The binder covered a mostly helical surface of the bacterial large ribosomal subunit protein uL29, where a few leucine, isoleucine and alanine side chains lay among many charged and polar ones.

Target sequence: MPRRIEKIREAGKDELQAQHKELTEQILRLRFQLSTGQAEALKRLREAKKDLARVKTLLRAQELSAALQPQKAGKA

Starting nanobody: EVQLVESGGGLVQPGGSLRLSCAASGRTFSFFGMGWYRQAPGKGRELVAGITRSTGRTGYADSVKGRFTISRDNAKNTLYLQMNSLRPEDTAVYYCAFAKYYVFYFEEEDFDYWGQGTLVTVSS

Predicted starting complex, target first:
Amino acid sequence: MPRRIEKIREAGKDELQAQHKELTEQILRLRFQLSTGQAEALKRLREAKKDLARVKTLLRAQELSAALQPQKAGKA
Amino acid sequence: EVQLVESGGGLVQPGGSLRLSCAASGRTFSFFGMGWYRQAPGKGRELVAGITRSTGRTGYADSVKGRFTISRDNAKNTLYLQMNSLRPEDTAVYYCAFAKYYVFYFEEEDFDYWGQGTLVTVSS
Repeated sequence: MPRRIEKIREAGKDELQAQHKELTEQILRLRFQLSTGQAEALKRLREAKKDLARVKTLLRAQELSAALQPQKAGKA
Repeated sequence: EVQLVESGGGLVQPGGSLRLSCAASGRTFSFFGMGWYRQAPGKGRELVAGITRSTGRTGYADSVKGRFTISRDNAKNTLYLQMNSLRPEDTAVYYCAFAKYYVFYFEEEDFDYWGQGTLVTVSS
């Protein structure tokens, strides 16, 4: 069974950007739930922050890899 | 208190179509995502499709990709699953599920509310 981090690692750049946006919005909502006394949101907030950090790391790695490769070599 | 009511199940021939609905009734609440799961006889429950409330990001099981479409109407707190090109292996009890706090990869443990299920039978 693939782990959550492995699924994140296999996503392409467009999917990672969509994941980044989704996680950012969910974290904002979780912070609000926590501030209003919904203590169960704390575990989920920690989980969401870990997922966001991994998505950000993968996006940065893809940007660095793209900058280092001559991706235009196949242009006709 | 939230109640989920599925509808739209039934008997259909291979190649046919069905549309499942799941209405959330009771008190209005904030949720992070919704999903459809199914359980065939003698098998474990598996994800069919999920959709997030925030951005509408979707995920599909590979076995239904291109044939099933998940959608939502947030104003009515209603979740839909359009099932086209049905096959006998799609026969299962279909469950809707809503996530109160967090859902990203539509994992079963992320869902806090579950419907009773609606039976879909695909048989000639």

Residues are numbered sequentially along each chain, without an antibody numbering scheme. CDR1 lay against target Arg29 and CDR2 against target Glu22, while CDR3 reached across target Leu23 to Arg4 and Arg44. All structures and binding outcomes here were computed predictions, and none was measured. Each variant was made from and compared with the parent sequence, meaning the best design at that point, and only improvements were carried forward.

## Variant 1: position 100

Changing lysine 100 to arginine in CDR3 seemed to leave predicted affinity where it was. Both side chains only grazed target Gln33 and Gln38, so exchanging one long cation for another presumably had little to disturb.

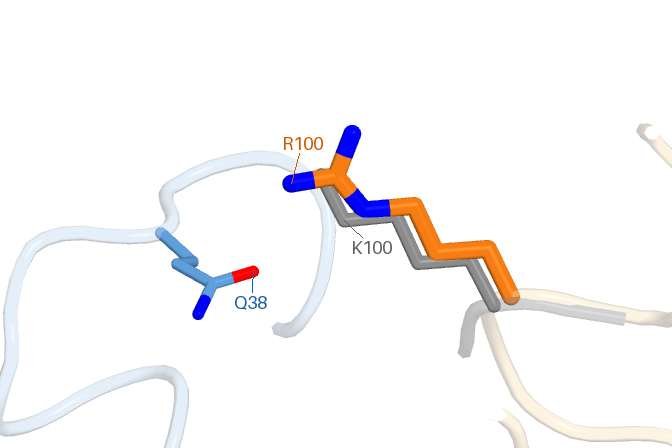
Lysine 100 to arginine near target Gln38, with the old side chain gray, the new one orange and the target residue blue. In every panel, a dashed line is a polar contact in that particular model; the description keeps to bonds found in a majority of the models.

## Variant 2: positions 52 and 102

Threonine 52 to valine in CDR2, with tyrosine 102 to leucine in CDR3, gave what was predicted to be a far worse binder. Thr52 had hydrogen-bonded to target Glu22, and Tyr102 had lain against target Leu23, Leu30 and Ala48 while bonding to Asp51. Both hydroxyls and a broad ring were gone, but the variant could not be placed reliably, so neither change could be singled out.

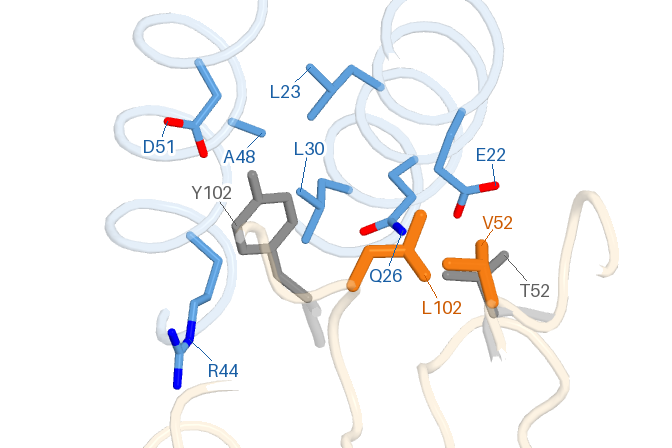
Threonine 52 to valine and tyrosine 102 to leucine, laid onto the parent's pose, with target Glu22, Leu23 and Asp51.

## Variant 3: positions 30 and 102

After serine 30 to threonine in CDR1 and tyrosine 102 to arginine, the modelled interface was plausibly as stable as before. Thr30 rested against target Arg29, where serine had made a hydrogen bond. Arg102 gave up most of the ring's packing and approached the like charge of target Arg4, but formed salt bridges with target Glu47 and Asp51, which may have repaid the loss.

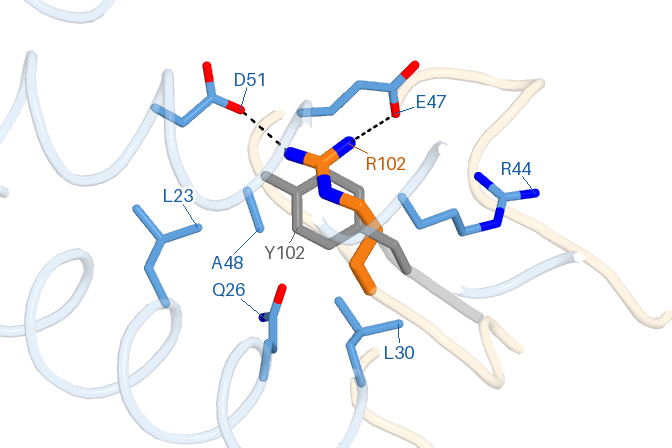
Tyrosine 102 to arginine among target Leu23, Arg44, Glu47 and Asp51.

## Variant 4: position 32

Phenylalanine 32 to aspartate in CDR1 was computed to be affinity-reducing. The ring had covered target Gln26, Arg29, Leu30 and Gln33. A carboxylate is costly to remove from water and probably suited that sheltered spot poorly, although no dependable pose emerged to confirm this.

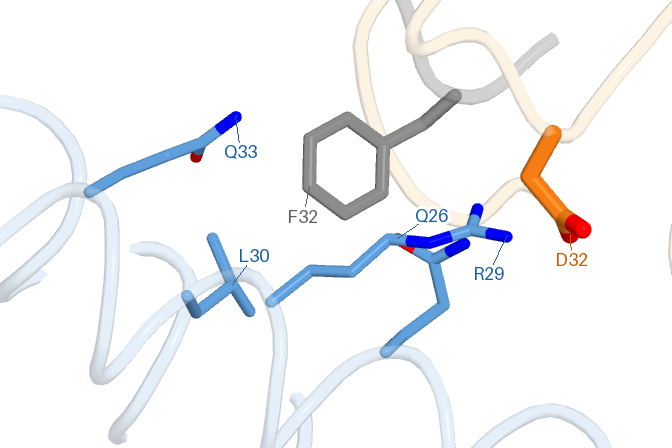
Phenylalanine 32 to aspartate with target Gln26, Arg29, Leu30 and Gln33.

## Variant 5: positions 104 and 105

Judged against the parent sequence, the variant with phenylalanine 104 to leucine and tyrosine 105 to leucine, both in CDR3, had a firmer predicted hold. Leu104 kept the contacts with target Gln19 and Leu23 and added Ile8 and Asp51, while Leu105 covered target Arg4, Lys7 and Ile8 as tyrosine had.

Branched aliphatic side chains may have fitted between the helices better than rings. CDR2 also adjusted, with Ser54 gaining a hydrogen bond to target Glu25, so the benefit need not have been local. Both leucines entered the parent sequence.

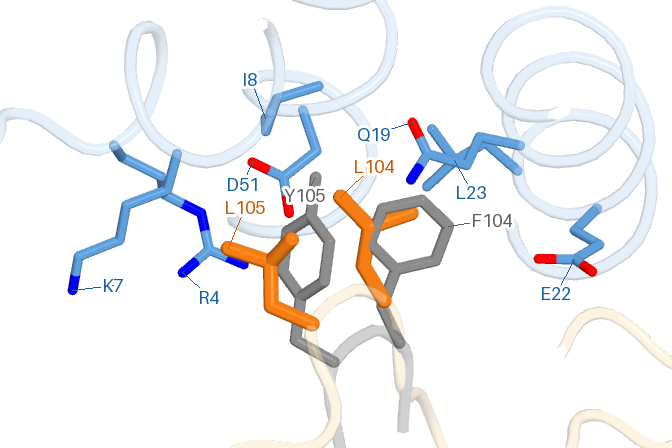
Phenylalanine 104 to leucine and tyrosine 105 to leucine with target Arg4, Lys7, Ile8, Gln19 and Leu23.

## Variant 6: positions 100 and 109

With lysine 100 to threonine and glutamate 109 to serine in CDR3, affinity was expected to stay put. Lys100 had brushed target Gln38, and Thr100 brushed target Gln26 instead. Ser109 lost the glutamate's marginal contact with target Arg44. Neither charge appeared to contribute much in this parent.

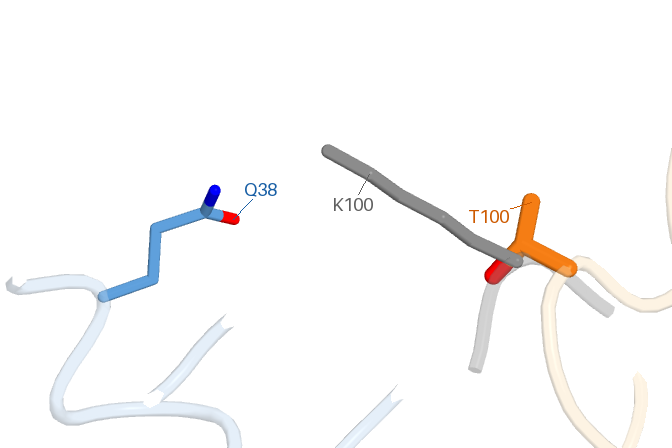
Lysine 100 to threonine near target Gln38.

## Variant 7: positions 54 and 55

Serine 54 to tyrosine and threonine 55 to leucine in CDR2 appeared to leave computed affinity unchanged. The old side chains had hydrogen-bonded to target Glu25 and Glu22, respectively. Tyr54 instead leaned on target Glu25 and Arg29, and Leu55 on target Lys21 and Glu22, suggesting an even trade of polar bonds for packing.

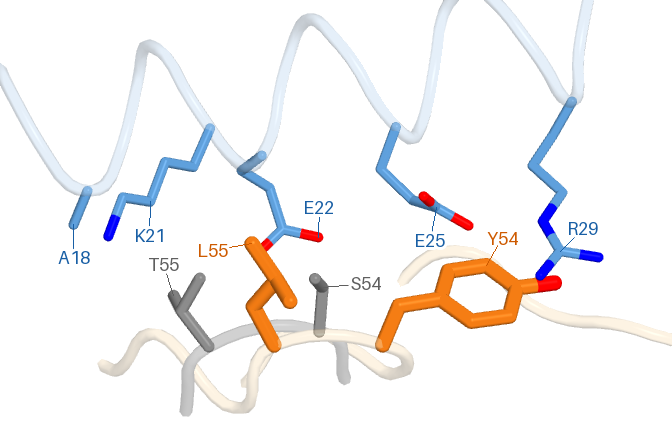
Serine 54 to tyrosine and threonine 55 to leucine with target Lys21, Glu22, Glu25 and Arg29.

## Variant 8: positions 52 and 104

Threonine 52 to isoleucine with leucine 104 to phenylalanine made a worse binder in the prediction. Ile52 still touched target Glu22 but could not hydrogen-bond to it, and binder Ser54 lost its bond to target Glu25. Phe104 kept the leucine's partners and added target Arg4 and Val55. The losses pointed toward CDR2, though the paired changes left that an inference.

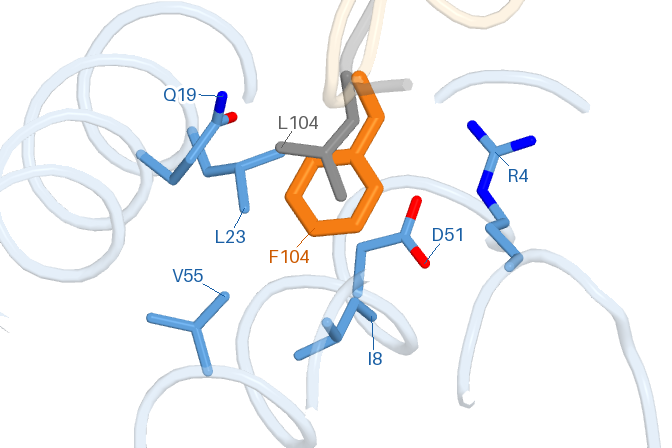
Leucine 104 to phenylalanine among target Arg4, Ile8, Leu23 and Val55.

## Variant 9: position 102

The modelled interface after tyrosine 102 to phenylalanine was about as stable as before. The hydrogen bond to target Asp51 disappeared, but the ring stayed against target Leu23, Gln26 and Ala48, and backbone hydrogen bonds formed with target Gln26 and Arg44. The hydroxyl therefore looked dispensable when the ring remained.

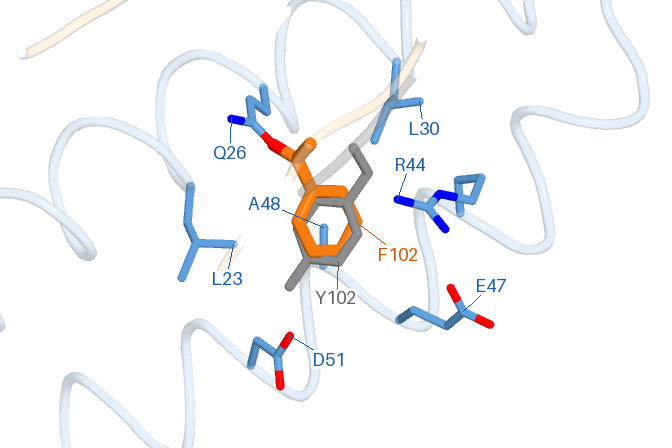
Tyrosine 102 to phenylalanine with target Leu23, Gln26, Ala48 and Asp51.

## Variant 10: positions 104 and 105

Relative to the parent sequence, leucine 104 to isoleucine with leucine 105 to phenylalanine loosened the predicted hold. Ile104 retained target Gln19 and Leu23 but no longer reached Ile8 or Asp51. Phe105 kept the leucine's contacts and added target Gln19. Branching closer to the backbone may have cost position 104 useful reach, though the new ring could also have contributed.

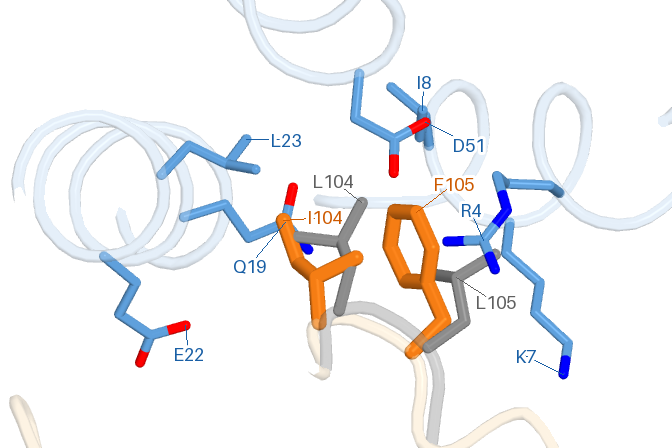
Leucine 104 to isoleucine and leucine 105 to phenylalanine with target Ile8, Gln19, Leu23 and Asp51.

## Variant 11: position 55

Given threonine 55 to leucine alone, affinity was expected to hold steady. Leucine lay on target Ala18, Lys21 and Glu22 just as threonine had, and a backbone hydrogen bond to Glu22 replaced the side-chain one. This CDR2 position apparently did not need its hydroxyl.

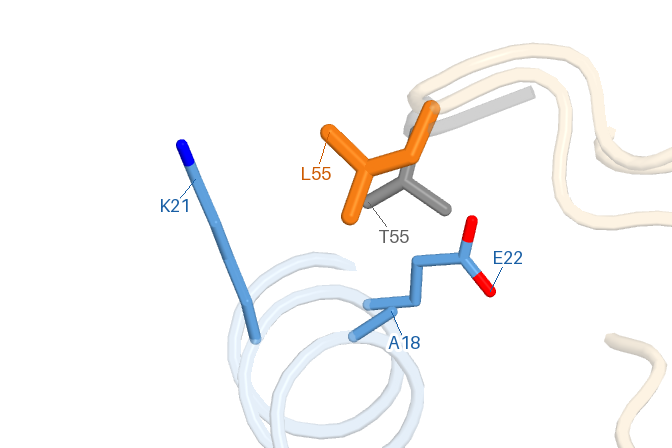
Threonine 55 to leucine beside target Ala18, Lys21 and Glu22.

## Variant 12: positions 103 and 104

Valine 103 to asparagine and leucine 104 to lysine in CDR3 seemed to leave predicted affinity lower. Position 103 had no persistent contact before or after. Lys104 lost the leucine's packing against target Ile8, Gln19, Leu23 and Asp51, and the binder adopted a different pose. A charge on that largely nonpolar patch was the likelier cause, though it was not tested alone.

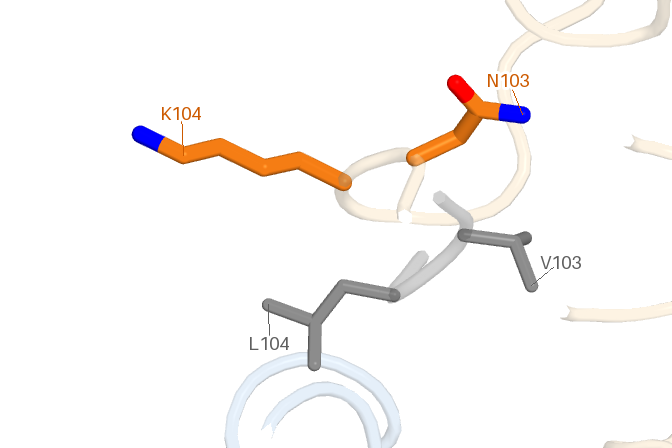
Valine 103 to asparagine and leucine 104 to lysine, with the old binder laid onto the new pose and no target residue near enough to draw.

## Variant 13: positions 31 and 112

Phenylalanine 31 to leucine in CDR1, with aspartate 112 to asparagine in CDR3, was predicted to give a better binder. Phe31 had only skimmed target Arg29, while Asp112 had formed a salt bridge with target Arg44 but sat near the like charge of Glu40. Neither replacement made a lasting contact.

Binder Lys100, however, now paired with target Glu40. Removing a negative charge may have eased repulsion and favored that pairing, although the leucine's share was unknown. Both changes joined the parent sequence.

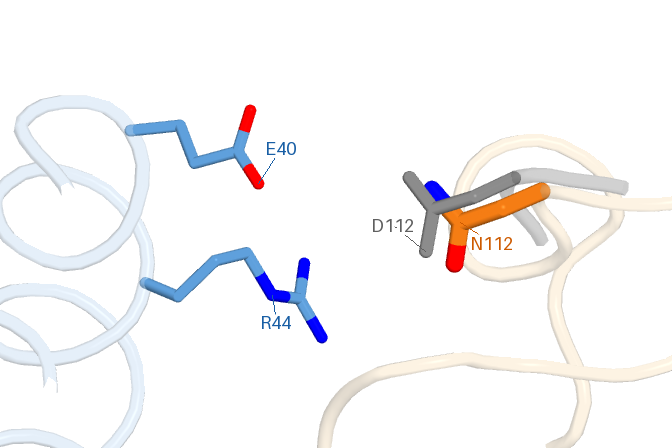
Aspartate 112 to asparagine near target Glu40 and Arg44.

## Variant 14: positions 100 and 102

After lysine 100 to glycine and tyrosine 102 to tryptophan, the modelled interface was far less stable. Glycine abolished the salt bridge to target Glu40. Trp102 still met target Leu23, Gln26, Ala48 and Asp51, but lost the tyrosine's hydrogen bonds and its packing with target Arg44 and Glu47. A more flexible loop, the missing charge or an oversized ring could each have mattered.

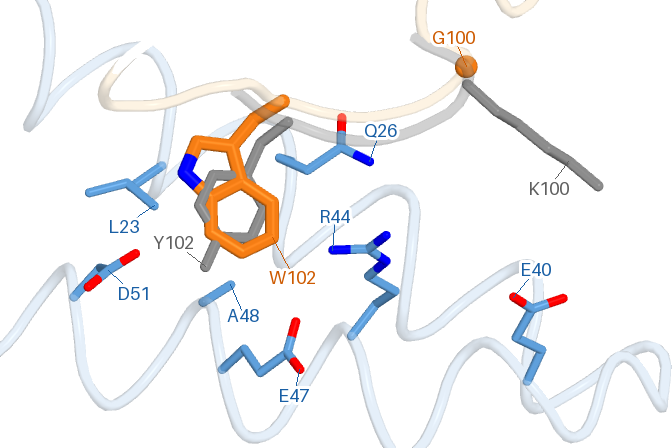
Lysine 100 to glycine and tyrosine 102 to tryptophan with target Leu23, Glu40, Arg44 and Asp51.

## Variant 15: positions 104 and 107

Leucine 104 to methionine with glutamate 107 to arginine in CDR3 was computed to be strongly affinity-reducing. Methionine kept the leucine's partners, whereas Arg107 replaced a salt bridge to target Arg4 with a close approach of positive charges. Binder Tyr102 also lost contact with target Glu47. The charge reversal was the more persuasive explanation, without clearing the methionine.

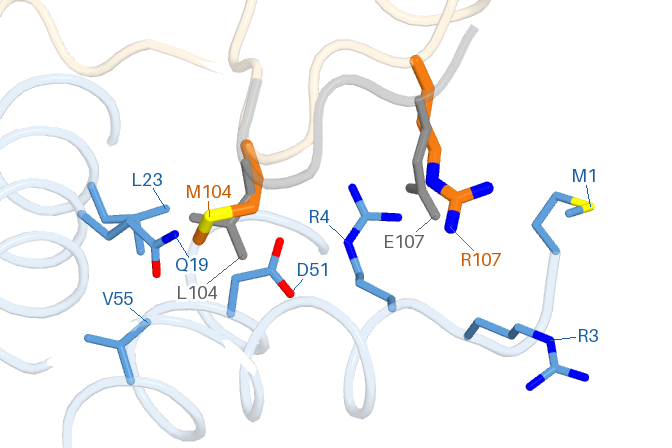
Leucine 104 to methionine and glutamate 107 to arginine with target Arg3, Arg4, Leu23 and Asp51.

## Variant 16: positions 105 and 110

Compared with the parent sequence, the variant carrying leucine 105 to arginine and aspartate 110 to serine in CDR3 had a much looser predicted hold. Leu105 had rested on target Arg4, Lys7 and Ile8, and Asp110 had formed a salt bridge with target Arg44. Neither new residue engaged steadily. The basic patch probably repelled the arginine, and serine could not replace the ion pair.

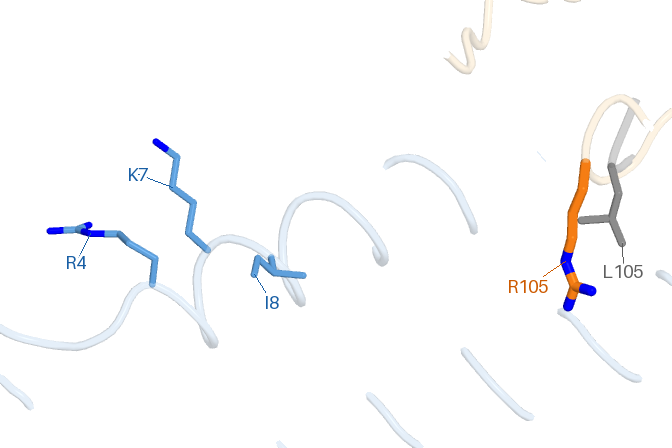
Leucine 105 to arginine with target Arg4, Lys7 and Ile8.

## Variant 17: position 52

With threonine 52 to glutamate, affinity was expected to fall sharply. A hydrogen-bond donor to target Glu22 became a carboxylate pressed against it, and binder Thr55 slipped off target Ala18 and Lys21. Repulsion likely compounded the loss of a hydroxyl that valine and isoleucine had also lacked.

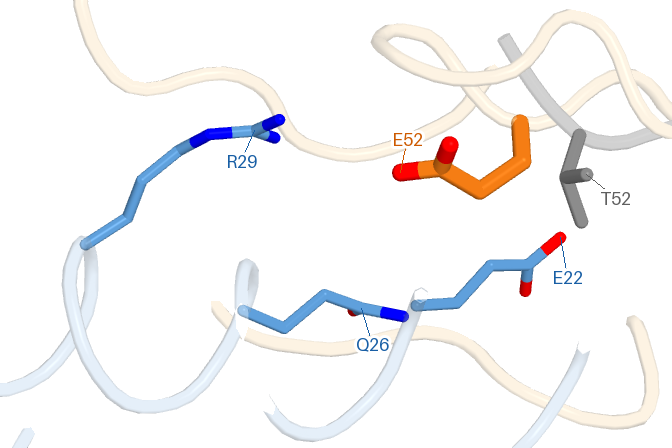
Threonine 52 to glutamate with target Glu22, Gln26 and Arg29.

## Variant 18: position 32

Phenylalanine 32 to valine appeared to leave predicted affinity higher, and it was kept. In this parent the ring lay against target Glu22, whereas valine touched target Gln26. Binder Arg57 gained contact with target Glu22, and binder Tyr101 with target Gln33 and Gln38, although Lys100 lost its salt bridge to target Glu40. A smaller side chain may have let neighboring loops settle, without the charge that aspartate had brought.

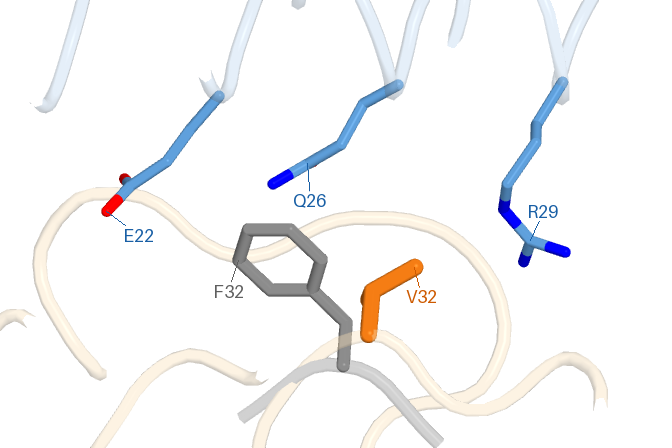
Phenylalanine 32 to valine with target Glu22, Gln26 and Arg29.

## The resulting design

Variant 18 was the best overall, carrying Leu31, Val32, Leu104, Leu105 and Asn112. Its predicted binding was far better than that of the starting nanobody, though confidence in the modelled interface was only moderate.

Final sequence: EVQLVESGGGLVQPGGSLRLSCAASGRTFSLVGMGWYRQAPGKGRELVAGITRSTGRTGYADSVKGRFTISRDNAKNTLYLQMNSLRPEDTAVYYCAFAKYYVLLFEEEDFNYWGQGTLVTVSS

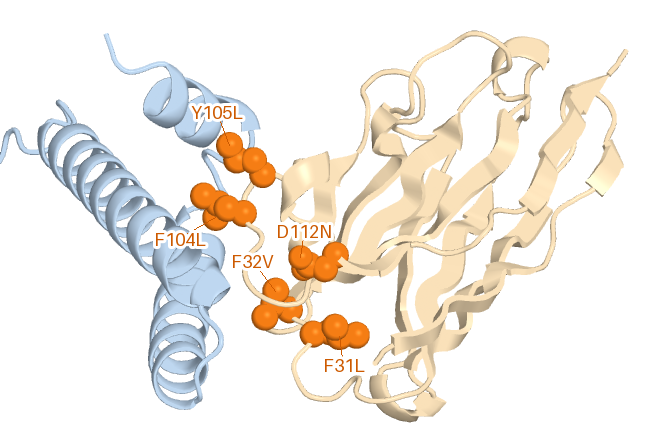
The final complex, with the target pale blue, the binder pale orange and the side chains that differ from the start as orange spheres.

## What the predictions favored

In CDR3, the predictions favored leucines at binder positions 104 and 105, over the patch formed by target Ile8 and Leu23. Acidic Glu107 and Asp110 flanked them, facing target Arg4 and Arg44. Binder Tyr101 packed broadly but was never varied. Position 102 accepted tyrosine, phenylalanine or an arginine that reached the target's acids, whereas leucine and tryptophan appeared only in paired changes that fared badly.

In the other loops, the preference was for threonine at binder position 52, donating a hydrogen bond to target Glu22, and a small nonpolar residue at 32. Positions 54 and 55 were more tolerant.

The predictions argued most directly against acids at binder positions 32 and 52. On the weaker evidence of paired changes, they also favored a neutral residue at 112, near target Glu40, and keeping positive charge away from binder positions 104, 105 and 107.